# Mutations in a minibinder against 3-oxoacyl-ACP synthase

The target was a Flavobacteriaceae 3-oxoacyl-ACP synthase, possibly one domain of it: MNRKELKQLVLNVLNNQIEAIQKQISSLSEDAQNDAKSSAGDKHETGLAMMHLEQEKLNAKLIELLDMQQIALKLSENKTIEKVVLGSIVKTNKAVFYLSVPMQPVNYKNTQVFCVSVHAPLIQHLLNKEIGHQVTFNNIPYKILEIY

The starting design was a 94-residue minibinder: GEEEEEEEEEGGVRIRAVVKEFEGAEELFPDYRQLPGDISASALRRLQRIFSRIRKKLARAIERTSGSERRRLERMLDEVDTIMIYIEYKLDLA

Predicted structure:
């Protein structure tokens, strides 16, 4: 497992999502602007309210994605990591976790990797632990096999 | 004797029941790795309860089996664990 390659996979996913959201925001802003220009003031008052609610939703999602991008950009690529910490790849007997940002799993060299924040409940039980540590979480026994 | 035969038959019935329960639950979510992105937290918690119950029954059945049947049940338990990891992951994202 290569931390630099996995970090780049995460950044690619985030960048694609950010670009898509920015396009949606731009399109919605253009629609709202055109509606205001038509001067059909009371014709689409409900429609304008719906556009504002959607703008707020999209902006909040964009802020969340940008925050995740900043975290991902700072993830260590070359430092030797021997404990479960932010930026580590943790292989267990049950699953592989990349302690980065919460997003959908990524496929890395035919291995599914769960991208998780350090705040996830399972991860809180693994933090600062080393190879060989065992924990049972929600009745599932996890053992740390490798840390990259 | 007669009591021992009933226990063996009851054990076989419980194994068949848990296998049927697992197959029914898996049929609802044939590709748990691709759960709908908009699946609700309440639906996820319901699935979590279903598979948690199945896991408990499988673990008990494994304790009472050996050979190829045990290996089959162990593979089913691994599948349930994978499903429960995905459910937990989705709940954390929600």
């Amino acid at each position: 497992m290569n931390r630099k390659e996995l970090k780049q996979l995460v950044l690619n996913v985030l960048n694609n999502q950010i670009e898509a959201i920015q396009k949606q925001i731009s399109s919605l802003s253009e629609d709202a602007q055109n509606d205001a220009k038509s001067s059909a003031g009371d014709k689409h008052e409900t429609g304008l309210a719906m556009m504002h609610l959607e703008q707020e939703k999209l902006n909040a999602k964009l802020i969340e994605l940008l925050d995740m991008q900043q975290i991902a950009l700072k993830l260590s690529e070359n430092k030797t990591i021997e404990k479960v910490v932010l930026g580590s790849i943790v292989k267990t007997n049950k699953a592989v976790f990349y302690l980065s940002v919460p997003m959908q799993p990524v496929n890395y060299k035919n291995t599914q990797v769960f991208c998780v924040s350090v705040h996830a409940p399972l991860i809180q039980h693994l933090l600062n632990k080393e190879i060989g540590h065992q924990v049972t979480f929600n009745n599932i026994p996890y053992k740390i096999l490798e840390i990259y | 004797g007669e009591e021992e035969e009933e226990e063996e038959e009851e054990g076989g019935v419980r194994i068949r029941a848990v296998v049927k329960e697992f197959e029914g639950a898996e049929e609802l979510f044939p590709d748990y790795r691709q759960l709908p992105g908009d699946i609700s937290a309440s639906a996820l918690r319901r699935l979590q309860r279903i598979f948690s119950r199945i896991r408990k029954k499988l673990a008990r059945a494994i304790e009472r089996t050996s050979g190829s049947e045990r290996r089959r049940l162990e593979r089913m338990l691994d599948e349930v664990d994978t499903i429960m990891i995905y459910i937990e992951y989705k709940l954390d994202l929600a």

The site comprised target strands bearing F97, Q112, F114–V116, F137 and I140–Y142, and loops bearing K94, A95, P102–P105, S117, A120, N138 and N139. Below, residues numbered 94 or higher are the target's, and lower ones the binder's.

All structures and outcomes were computed, not measured. Each mutant was made from, and compared with, the best design so far, called the parent sequence.

## K90R+D92S

In helix 3, K90 had no stable target contact, while D92 rested against A120. Predicted affinity for K90R+D92S stayed about the same, and the parent sequence was kept. R90 gained no partner and S92 still met A120, suggesting that this contact needed no charge. Y86 lost its hydrogen bond to Q112.

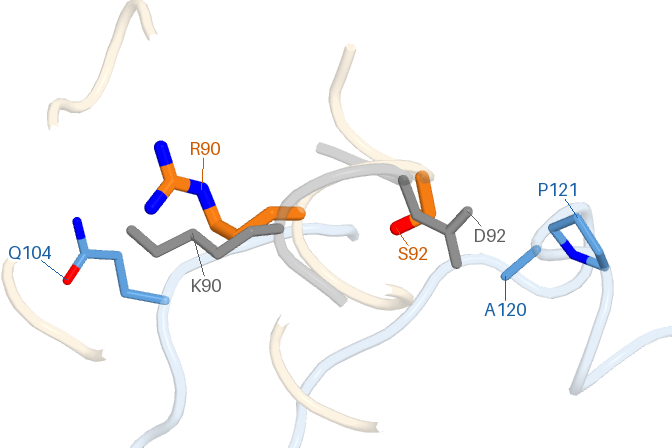
D92S and K90R near target Q104, A120 and P121, with old side chains gray, new ones orange and target residues blue. In every panel, a dashed line is a polar contact in that particular model; the description keeps to bonds found in a majority of the models.

## R55E+D78F+E88T+L93M

R55, in helix 2, hydrogen-bonded to the N139 backbone. In helix 3, D78 grazed K94, E88 met F137 and hydrogen-bonded to N138, and L93 lay against P102 and M103. On this prediction, the mutations would make binding far weaker. The mutant could not be placed reliably. Reversing the charge at 55 removed a hydrogen-bond donor, but no single cause was isolated.

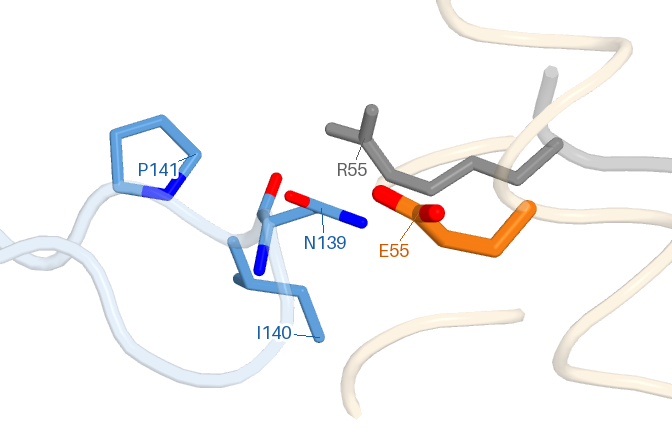
R55E near target N139, I140 and P141.

## D78G

D78 only brushed K94. What D78G did was greatly reduce predicted binding, leaving the binder's placement uncertain. So marginal a contact hardly explained this; flexible glycine may instead have destabilized helix 3.

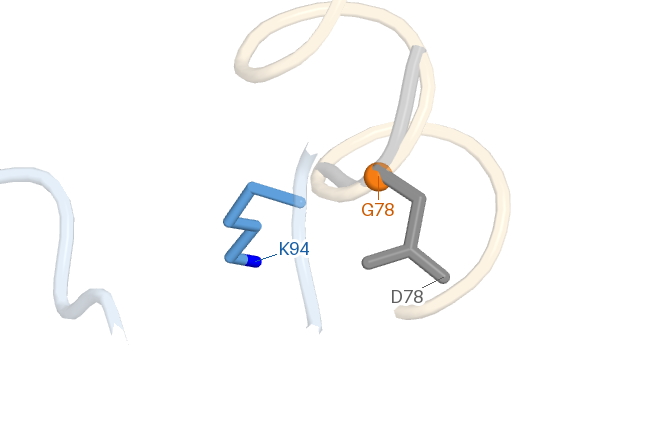
D78G near target K94, overlaid on the parent sequence's pose.

## E88L

E88 touched F137 and hydrogen-bonded to N138. The binder with E88L roughly matched the parent sequence in predicted binding and was not retained. Leucine kept the F137 contact without the hydrogen bond, so nonpolar packing may have offset the loss.

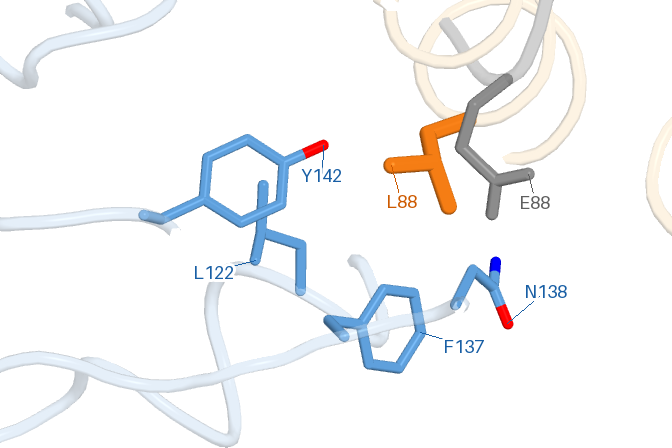
E88L near target L122, F137, N138 and Y142.

## D78T+M84S

D78 lay at the edge of K94, and M84, also in helix 3, leaned on I140. Predicted affinity for D78T+M84S was essentially unchanged, so the parent sequence stayed. T78 left the interface, S84 only skimmed I140, and one Y89 hydrogen bond shifted from the C115 backbone to that of Q104. Neither original side chain appeared essential.

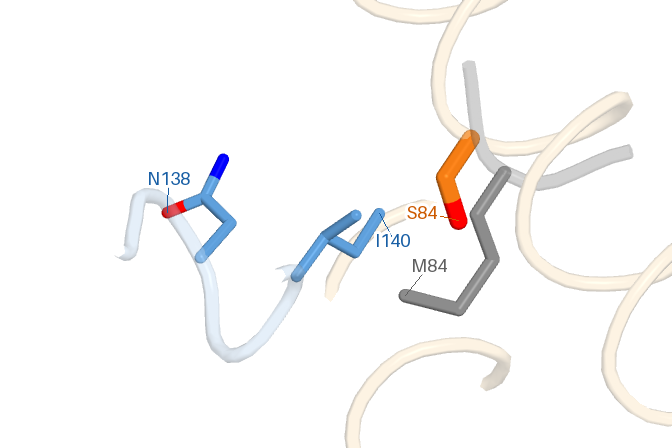
M84S near target N138 and I140.

## I39P+M84F+D92E+L93Q

I39, in a loop, had no lasting target contact; M84 met I140, D92 met A120, and L93 met P102 and M103. On this prediction, the combination would weaken binding greatly. No dependable complex emerged. Proline may have distorted the loop, or phenylalanine crowded I140, but the effects were inseparable.

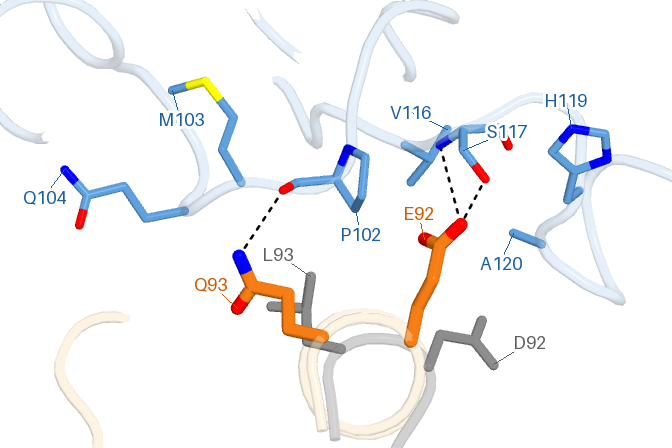
D92E and L93Q near target P102–Q104, V116, S117, H119 and A120.

## M84Y

The flexible side chain of M84 lay against I140. M84Y reduced predicted binding, and the binder's position became uncertain. Since serine had been tolerated, a rigid aromatic ring was probably too bulky here.

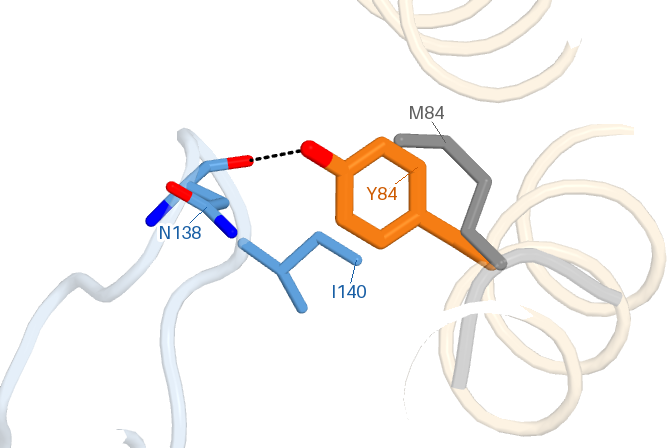
M84Y near target N138 and I140.

## S68E+E88D

S68, in helix 3, had no regular target partner, while E88 engaged F137 and N138. The binder with S68E+E88D was predicted to bind far better and became the parent sequence. D88 kept both contacts, E68 made none, and loop residue L35 now reached P105. The shorter aspartate may have seated the helix better, or E68 may have stabilized it; neither was tested alone.

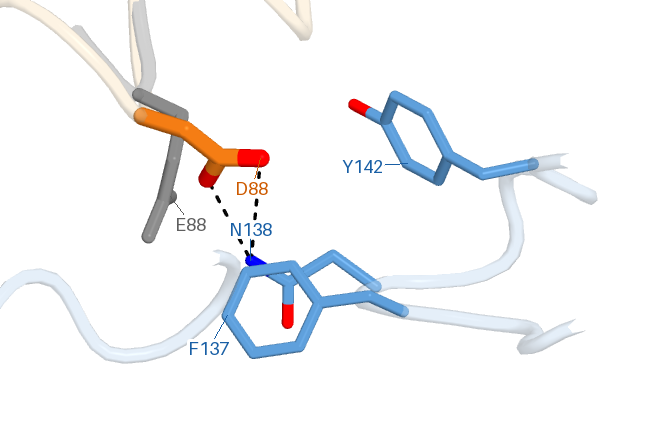
E88D near target F137, N138 and Y142.

## E27R+L93Q

E27, in helix 1, did not consistently touch the target, and L93 covered P102 and M103. Predicted affinity for E27R+L93Q went down. R27 found no partner, while Q93 met P102 and hydrogen-bonded to the M103 backbone. Y86 gained P105 and D92 gained P121, but the L35–P105, M84–I140 and Y86–Q112 interactions disappeared, suggesting an unfavorable shift of the binder.

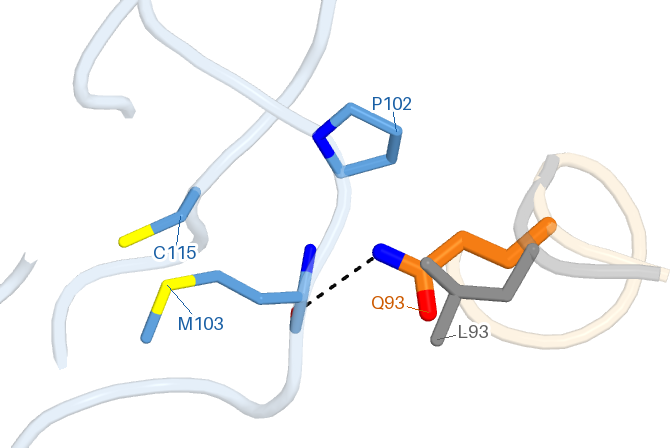
L93Q near target P102, M103 and C115.

## Q34T+L35S+I85V+L93R

Loop residue Q34 lacked a stable contact, while L35 touched Q104 and P105. I85, in helix 3, nestled among K94, A95, F114 and Y142, and L93 met P102 and M103. On this prediction, the mutations would make binding much weaker. R93 kept its neighbors, but S35 lost both, V85 retained only F114 and Y142, and D88 left F137. Reduced nonpolar packing was a plausible cause.

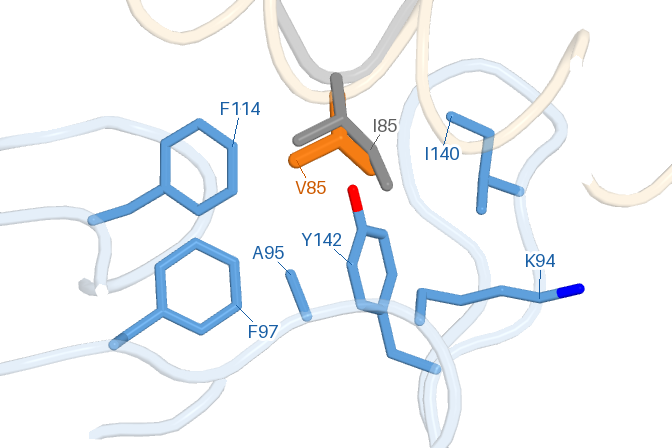
I85V near target K94, A95, F97, F114, I140 and Y142.

## L93Q

L93 presented a nonpolar surface to P102 and M103. What L93Q did alone was sharply reduce predicted binding. Glutamine scarcely reached either residue, and the L35–P105, D88–F137 and Y89–C115 contacts vanished, although D81 and D92 gained packing against K94 and P121. In this background, leucine seemed to anchor the helix end.

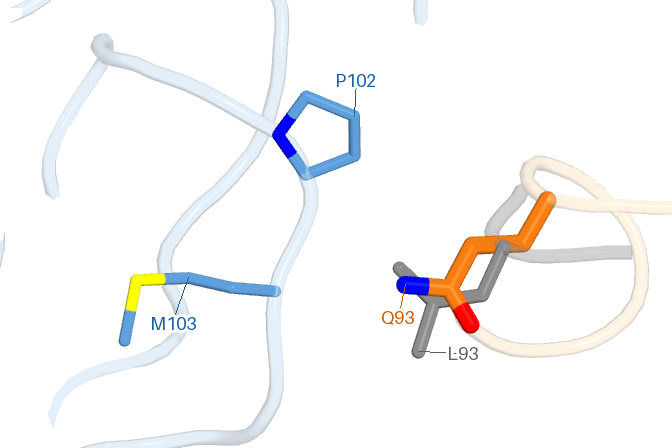
L93Q near target P102 and M103.

## G37A

G37 sat in a loop without a persistent target contact. The binder with G37A fell far below the parent sequence in predicted binding. A37 likewise made no contact, yet the L35–P105, Y86–Q112 and D88–F137 interactions were lost. The loop may have needed a backbone conformation that favors glycine.

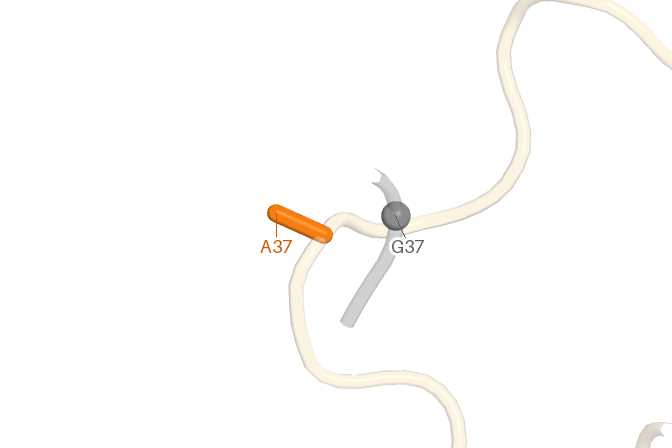
G37A, with no target residue close enough to be drawn.

## S52A+I62V+Y89S+L93Q

In helix 2, S52 hydrogen-bonded to N139 and I62 had no regular contact. Y89, in helix 3, spanned Q104, P105 and F114–V116 and hydrogen-bonded to the M103 and C115 backbones, while L93 met P102 and M103. Predicted affinity went up, and this mutant became the parent sequence.

A52 and V62 made no stable contacts, S89 touched only F114, and L35 and D88 lost their partners at P105, F137 and N138. However, Q93 met P102 and M103 and hydrogen-bonded to the M103 backbone, while D92 gained P102 and hydrogen bonds to the S117 side chain and backbone. Removing the large tyrosine may have let the helix end settle closer, which would explain why glutamine was now accommodated, although no mutant isolated this.

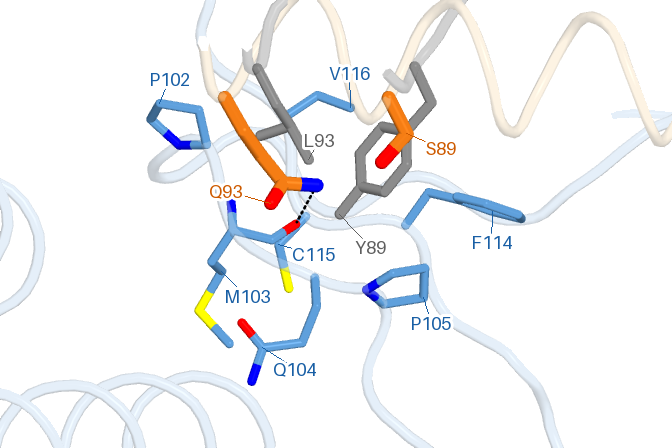
Y89S and L93Q near target P102–P105 and F114–V116.

## D81E+Y86F

In helix 3, D81 formed a salt bridge with K94 and touched I140; Y86 met P105 and F114 and hydrogen-bonded to Q112. On this prediction, D81E+Y86F would make binding far weaker. E81 kept the salt bridge, and F86 touched all three of the tyrosine's partners but could not hydrogen-bond. The longer acid or the missing hydroxyl may have been responsible, though that hydrogen bond had been lost without penalty in K90R+D92S.

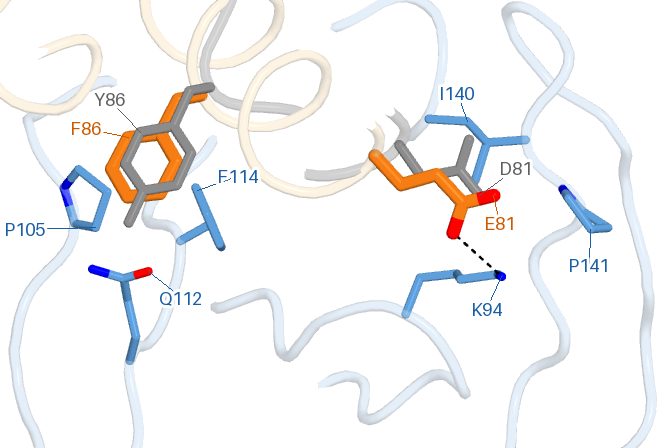
Y86F and D81E near target K94, P105, Q112, F114, I140 and P141.

## Q48N+D78S+D81L+Q93E

Q48, in helix 2, grazed N138, and D78 grazed K94. D81 paired with K94 and met I140, while Q93 engaged P102 and M103. These mutations greatly reduced predicted binding and left no trustworthy placement. Leucine cannot form a salt bridge, nor can charged glutamate donate a hydrogen bond to the backbone, so either loss may have contributed.

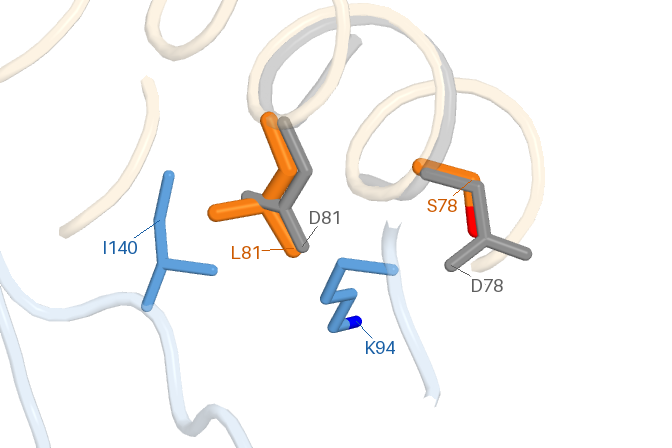
D81L and D78S near target K94, overlaid on the parent sequence's pose.

## L77E

L77, in helix 3, had no sustained target contact. The binder with L77E was predicted to outbind the parent sequence and replaced it. E77 made no contact either, but A52 now met N138 and hydrogen-bonded through its backbone to N139, and D81 packed against K94. R55 lost its hydrogen bond to N139. The effect appeared indirect, perhaps a small repositioning of the helices.

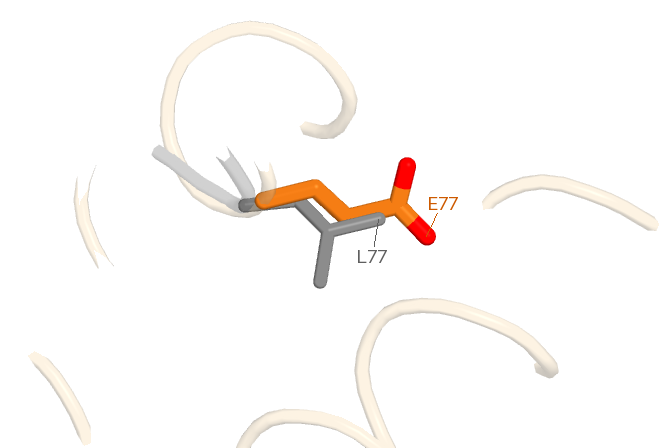
L77E, with no target residue close enough to be drawn.

## The final design and what the target favored

The best design carried S52A+I62V+S68E+L77E+E88D+Y89S+L93Q and was predicted to bind far better than the start, with a confidently modelled interface: GEEEEEEEEEGGVRIRAVVKEFEGAEELFPDYRQLPGDISASALRRLQRIFARIRKKLARAVERTSGEERRRLERMEDEVDTIMIYIDSKLDQA

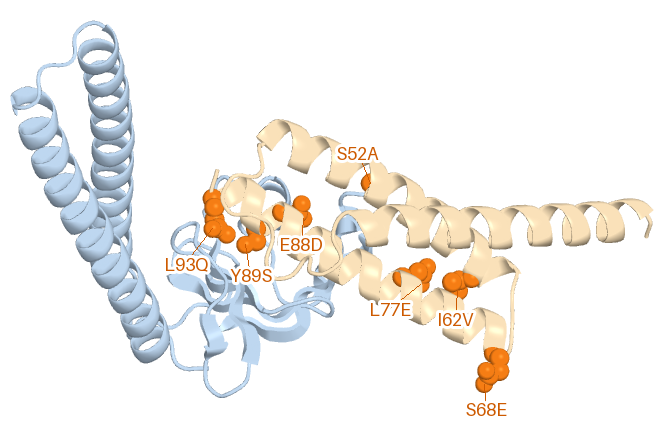
The final complex, with the target pale blue, the binder pale orange and mutated side chains as orange spheres.

The predictions favored an interface carried by helix 3: aspartate at 81 paired with K94, isoleucine at 85 among A95, F114 and Y142, and tyrosine at 86 against F114 and Q112. At the helix end, they favored a small residue at 89 together with glutamine at 93, which let D92 apparently reach S117 while Q93 engaged the M103 backbone. Helix 2 added contacts with N138 and N139 through A52, R55 and K56, and acidic residues at 68, 77 and 88 accompanied the gains. Most of these preferences rested on combined mutations.

The clearest changes to avoid, according to the predictions, were an aromatic ring at 84, glycine at 78, alanine in place of G37, and glutamine at 93 while tyrosine remained at 89.